The target is a bacterial CHY-type domain-containing protein.

Target sequence: MERPVVRGAVVDDETRCAHYHGPSDIIAIKFRCCGEFYPCFRCHQDAADHPIERWPIADQEQPAVLCGACGHVLTVRGYLDSSGCPSCSAQFNERCALHHHLYFEPASV

Starting minibinder sequence: SLLRMIDRLMREIMRMYARFKRLKRRVDRMSGGEQRRWEPTLRRMRRAVMRLRAFIFDLDEQLRGQ

In silico complex, binder last:
Amino acid sequence: MERPVVRGAVVDDETRCAHYHGPSDIIAIKFRCCGEFYPCFRCHQDAADHPIERWPIADQEQPAVLCGACGHVLTVRGYLDSSGCPSCSAQFNERCALHHHLYFEPASV
Amino acid sequence: SLLRMIDRLMREIMRMYARFKRLKRRVDRMSGGEQRRWEPTLRRMRRAVMRLRAFIFDLDEQLRGQ
Repeated sequence: MERPVVRGAVVDDETRCAHYHGPSDIIAIKFRCCGEFYPCFRCHQDAADHPIERWPIADQEQPAVLCGACGHVLTVRGYLDSSGCPSCSAQFNERCALHHHLYFEPASV
Repeated sequence: SLLRMIDRLMREIMRMYARFKRLKRRVDRMSGGEQRRWEPTLRRMRRAVMRLRAFIFDLDEQLRGQ
């Protein structure tokens, strides 16, 4: 497979990790600060010697979310606007929206 | 709100880290002896950044009611 390497405590081929490994926990995030994919912010915090730099609002067209089910990479905007992968229809865990503010800069207000 | 506080802390940690990086770049251009003299200060600054990172993580977990 010619898809991005995913770092962290990965536990299967669909990028589930030691922290989040339910059926729909199938995404990995490319972190702006280092350019590396991790399944979650906890995997990044455990491995990285630097803090998270979130994707700014201006960079929402950057390809930064990997679907672990099929390898498609979504833009930040594409991910925020969807509940599942546009390529393979796999559903993403909607509870991950509770963490969006750790990955992506929110609107100022 | 707790979300707004987390957002502010995420912004503050980036400012702290930027200061650390600026100092480190200057130190990296110094002699080996001067680099060793600055090492404790750089270590303290990095540690402060990492402690704030851990604090932000804990606040995020509390927000979700784990």

All structures and changes in binding described here are computational predictions, not laboratory observations.

The first round changes the binder's methionine 10 to leucine. Met10 sits on the first helix and rests against the target's Ile52, Arg54 and Leu102. Predicted binding after this replacement is essentially unchanged, so the starting sequence remains the working design. Leucine keeps only the contact with Arg54, while elsewhere the binder's Met14 and Met50 meet the target's Pro51 and its Ile13 leaves that proline. The gains and losses may simply cancel.

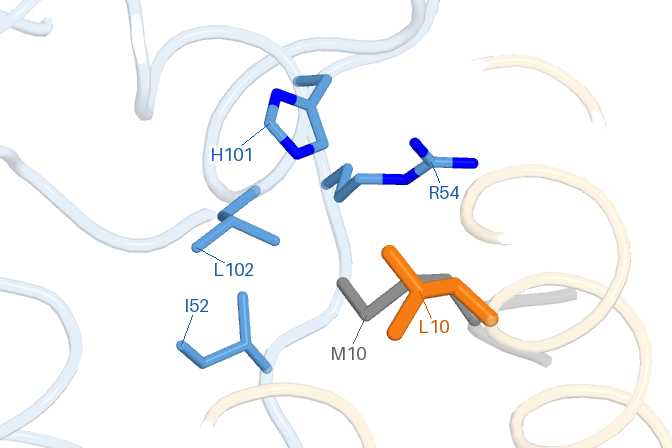
Methionine 10 to leucine, with the old side chain in gray, the new one in orange, and the target's Ile52, Arg54, His101 and Leu102 in blue. The close-ups each come from a single predicted structure, whose polar contacts are dashed; the text goes by what most predictions agree on, which may be fewer bonds.

Next is glutamate 61 to glutamine, on the binder's second helix, where Glu61 forms a salt bridge with the target's Arg42. Swap in the amide and the model gives a far weaker binder, so glutamate stays. The variant cannot be placed reliably on the target, leaving no new contacts to inspect. Since glutamine has nearly the same shape, the missing negative charge is the likely cause.

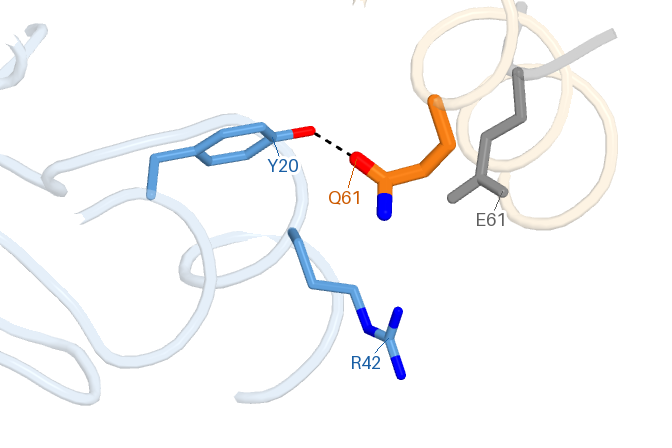
Glutamate 61 to glutamine, with the target's Tyr20 and Arg42.

Round three takes methionine 14 to tyrosine on the first helix, where the methionine lies against the target's Glu53. Once this replacement is made, the predicted interaction is severely undermined, and Met14 is retained. No trustworthy bound arrangement emerges, so I can only suggest that a rigid ring fits poorly where a flexible chain could adapt.

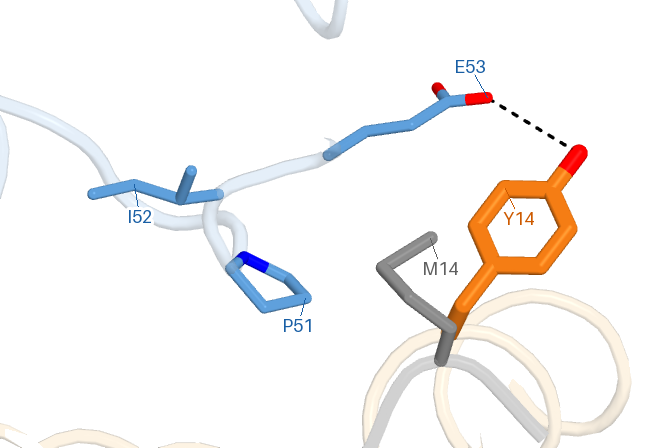
Methionine 14 to tyrosine, beside the target's Pro51, Ile52 and Glu53.

A turn further along that helix comes tyrosine 17 to tryptophan. The tyrosine ring leans on the target's His50 and Pro51, in a loop. The replacement is favorable for predicted binding, and Trp17 enters the working design. Its partners are the same two residues, so the contacts alone do not explain the gain. Aromatic rings generally sit well against proline and histidine, and the broader indole probably covers them more fully.

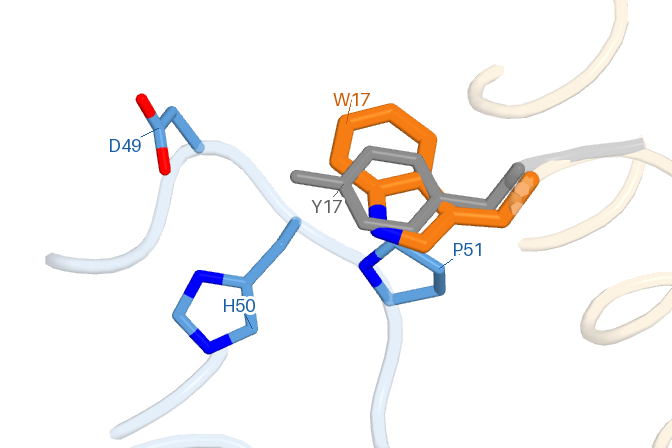
Tyrosine 17 to tryptophan, with the target's Asp49, His50 and Pro51.

Round five tests tryptophan 17 to isoleucine, exchanging the ring on the target's His50 and Pro51 for a branched aliphatic group. The resulting binder is predicted to hold far more loosely than the working design, which keeps its tryptophan. There is no dependable model of this complex, but the order of tryptophan, then tyrosine, then isoleucine suggests that the loop calls for a wide, flat surface as well as hydrophobicity.

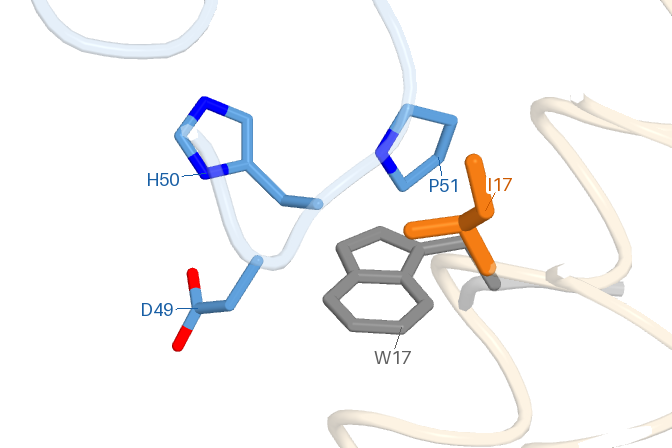
Tryptophan 17 to isoleucine, superimposed on the earlier design's pose, with the target's Asp49, His50 and Pro51.

Back on the second helix, the next replacement is aspartate 60 to isoleucine. Asp60 hydrogen bonds to the target's His99 and His101 and touches Leu102, all in a helical stretch. Computed affinity holds about level, and the working design stays as it is. Isoleucine keeps the Leu102 contact and gives up both hydrogen bonds, while the binder's Glu61 gains one to the target's Tyr20. Apparently the aspartate's bonds bring little net benefit, perhaps because stripping water from a carboxylate is costly.

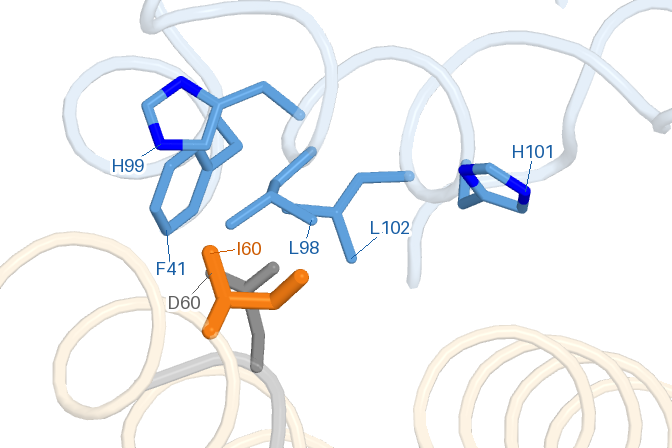
Aspartate 60 to isoleucine, with the target's Phe41, Leu98, His99, His101 and Leu102.

Round seven changes aspartate 60 to alanine, starting from the same contacts with the target's His99, His101 and Leu102. Modelled binding improves, and Ala60 is carried forward. Alanine still touches Leu102, and its backbone hydrogen bonds to His99. The binder's Leu3 also gains a backbone hydrogen bond to the target's His101, and its Arg64 meets the target's Arg95. The bond from binder Glu61 to target Tyr20 appears again, but isoleucine has that too. My reading is that a small side chain lets the binder settle closer to the histidines.

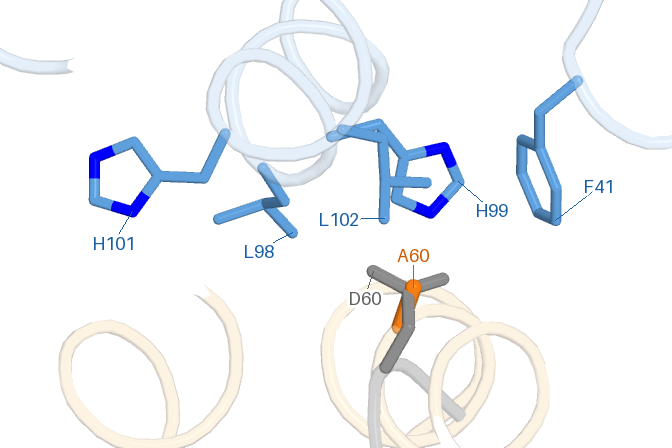
Aspartate 60 to alanine, among the target's Phe41, Leu98, His99, His101 and Leu102.

Near the end of the second helix comes arginine 64 to glycine. In this working design, Arg64 lies against the target's Tyr20, Arg95 and His99 and forms a salt bridge with its Asp25. With glycine swapped in, the binder ends up weaker in the prediction, so arginine stays. Glycine only grazes Arg95 and His99, and the binder's Leu3 loses its packing against the target's His101. Both the missing side chain and glycine's tendency to fray helices could contribute.

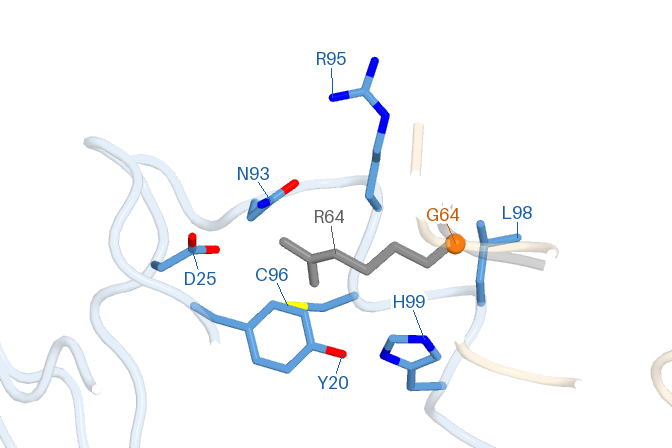
Arginine 64 to glycine, with target residues including Tyr20, Asp25, Arg95 and His99.

Round nine takes isoleucine 6 to tyrosine on the first helix, where the isoleucine just brushes the target's His101 and Leu102. Once tyrosine is in place, the computed interaction is greatly weakened, and the variant is set aside. The ring does settle against His101, but the backbone hydrogen bonds from the binder's Leu3 and Ala60 to the target's His101 and His99 disappear. The extra bulk plausibly wedges the binder away from this patch.

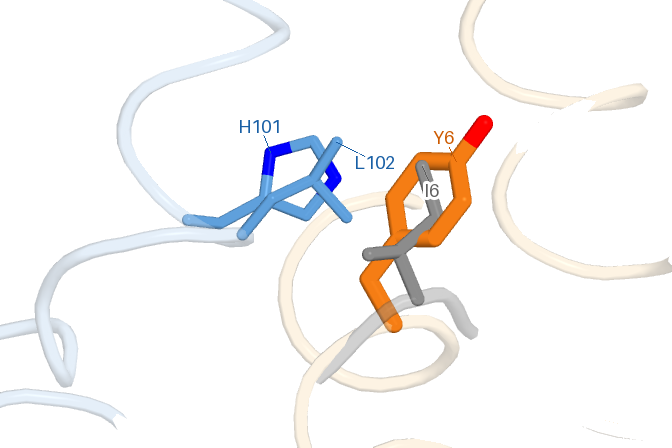
Isoleucine 6 to tyrosine, beside the target's His101 and Leu102.

On the second helix, the next round changes isoleucine 56 to tyrosine. Ile56 makes only glancing contact with the target's Leu102. The replacement is predicted to be strongly unfavorable for binding, and isoleucine is kept. The model finds no convincing placement for the variant. Tyrosine might crowd the interface or disturb the packing between the binder's helices, since a light contact need not mean there is room to spare.

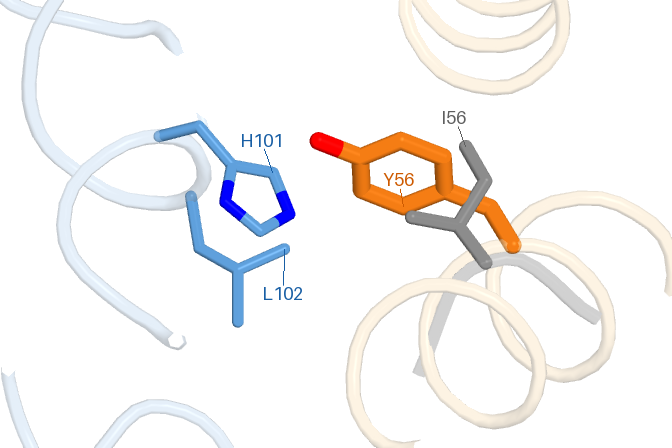
Isoleucine 56 to tyrosine, with the target's His101 and Leu102.

Round eleven evaluates arginine 53 to glutamine, also on the second helix. Arg53 lies along the target's Gln45 and hydrogen bonds to the backbone of its His50. The result is a tighter predicted binder, which becomes the working design. Gln53 rests on the target's Pro51 and hydrogen bonds to the backbone of its Ile52, and the binder's Met50 now reaches Pro51 too. The shorter, neutral side chain seems to match the loop's backbone while letting the helix close around the proline.

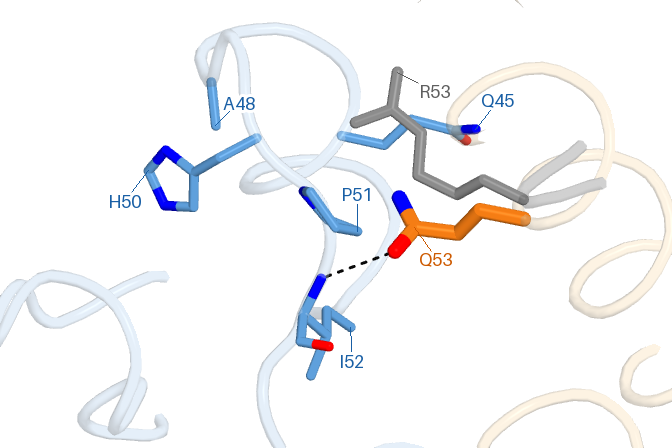
Arginine 53 to glutamine, with the target's Gln45, Ala48, His50, Pro51 and Ile52.

Near the start of the first helix comes arginine 4 to phenylalanine. Arg4 hydrogen bonds to the backbone of Val109, the target's terminal residue. Predicted affinity holds roughly steady, and the replacement is not adopted. Phenylalanine merely skims Val109, which suggests that the lost bond, made to a probably mobile chain end, is worth little.

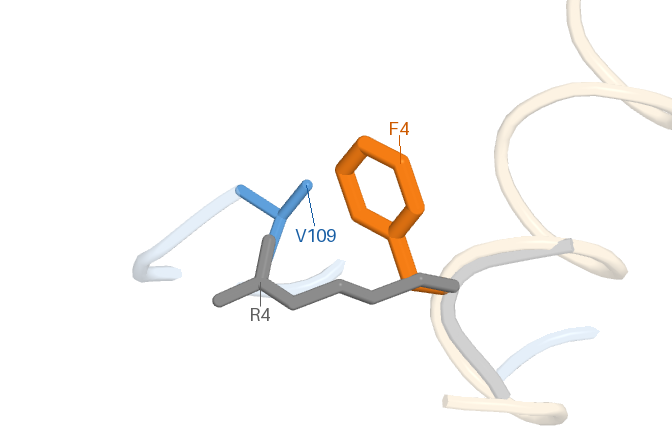
Arginine 4 to phenylalanine, next to the target's Val109.

Round thirteen changes glutamate 61 to aspartate. In the working design, this binder glutamate now hydrogen bonds to the target's Tyr20. Binding after the replacement is computed to be about the same, so Glu61 remains. Aspartate keeps the Tyr20 bond and forms a salt bridge with the target's Arg42, which the binder's Phe57 also engages. Taken with the earlier glutamine variant, this suggests that charge matters more than length here, although the two are tested in different backgrounds.

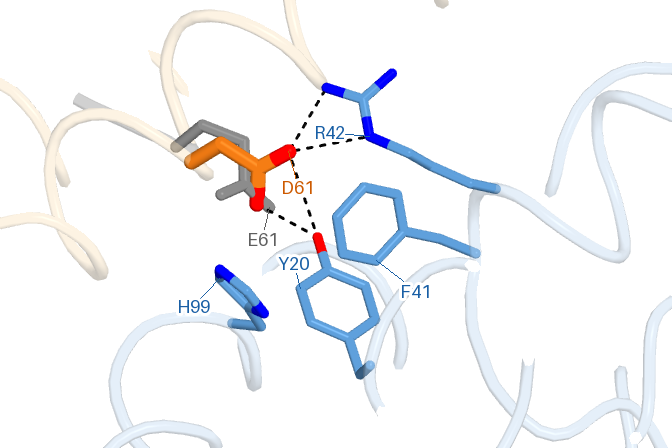
Glutamate 61 to aspartate, with the target's Tyr20, Phe41, Arg42 and His99.

Next is lysine 21 to tyrosine, a turn beyond Trp17 on the binder's first helix, where the lysine has no persistent contact with the target. Put tyrosine there and the binder is predicted to end up much weaker, so Lys21 stays. The ring reaches the target's Pro51, but the binder's Ile13 and Met14 both come off that proline, and Met14 also leaves the target's Glu53. Tyrosine appears to displace better packing, and new contacts elsewhere from the binder's Met10 and Phe57 do not compensate.

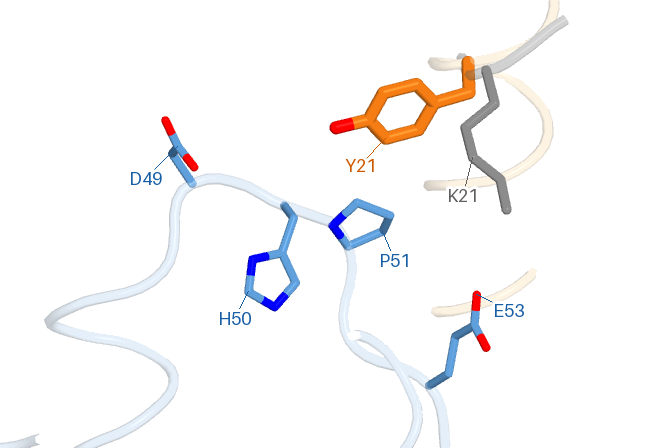
Lysine 21 to tyrosine, with the target's Asp49, His50, Pro51 and Glu53.

Round fifteen takes the binder's arginine 64 to glutamine. Arg64 touches the target's Tyr20, Arg95 and His99, bringing its positive charge close to that of Arg95. Once the replacement is made, the modelled interaction is preserved at about the same level, and the working design is unchanged. Glutamine lies against the target's Cys96 and His99, while the binder's Leu2 and Leu3 pick up the target's Leu98. Given the glycine result, this position probably needs a helix-compatible side chain with some reach, charged or otherwise.

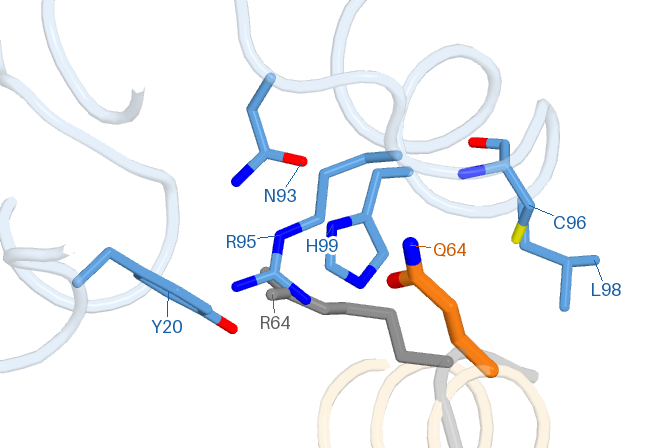
Arginine 64 to glutamine, with target residues including Tyr20, Arg95, Cys96, Leu98 and His99.

Round sixteen changes aspartate 7 to arginine on the first helix. Asp7 forms a salt bridge with the target's Arg54 and touches its Pro106. As a result of the replacement, predicted affinity falls steeply, and aspartate is retained. The new arginine contacts the target's His101 and Pro106, but the salt bridge is gone, and the binder's Met10 and Ile13 lose the target's Ile52 and Pro51, respectively. Reversing the charge opposite Arg54 likely shifts the helix out of position.

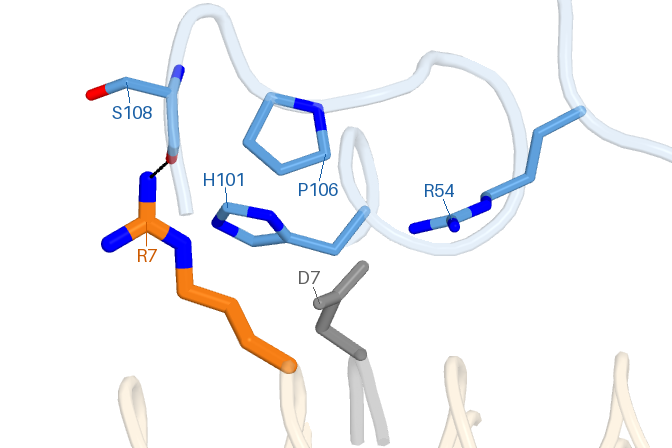
Aspartate 7 to arginine, with the target's Arg54, His101, Pro106 and Ser108.

The best design of the series combines tyrosine 17 to tryptophan, aspartate 60 to alanine and arginine 53 to glutamine. Its predicted binding is far better than that of the starting design, and its interface is modelled with confidence.

Final minibinder sequence: SLLRMIDRLMREIMRMWARFKRLKRRVDRMSGGEQRRWEPTLRRMRRAVMRLQAFIFDLAEQLRGQ

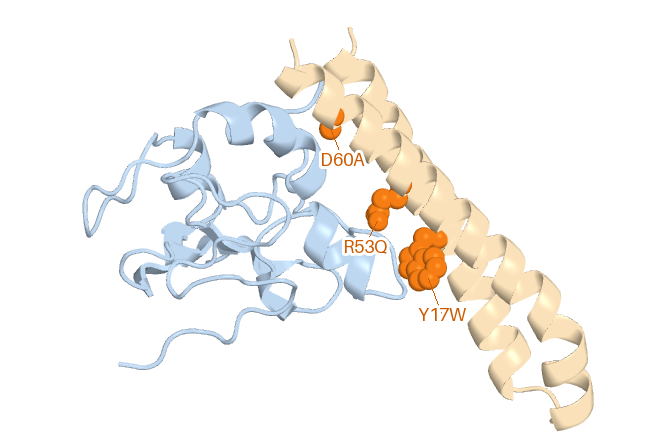
The whole final complex, with the target in pale blue, the binder in pale orange, and the side chains that differ from the start as orange spheres.

The predictions favor a binder that fits closely around the target's loop from Asp49 to Arg54. The binder's Ile13, Met14, Trp17, Val49, Met50 and Gln53 all converge on that loop's Pro51. Of the residues tried, a broad aromatic does best at 17, and a glutamine able to bond to the loop's backbone does best at 53. The binder's Met10 and Phe57 extend the hydrophobic surface over the target's Ile52 and Leu102, with leucine tolerated at 10 and position 57 untested.

Around this core, the model prefers acidic residues at binder positions 7, opposite the target's Arg54, and 61, near its Tyr20 and Arg42. It favors a small residue at binder position 60, accepts arginine or glutamine at 64, and makes little distinction between arginine and phenylalanine at 4. The binder changes it disfavors are reversing the charge at 7, neutralizing 61, giving up the ring at 17, putting glycine at 64, and introducing tyrosine at 6, 14, 21 or 56, where any new contact may come at the expense of the existing fit.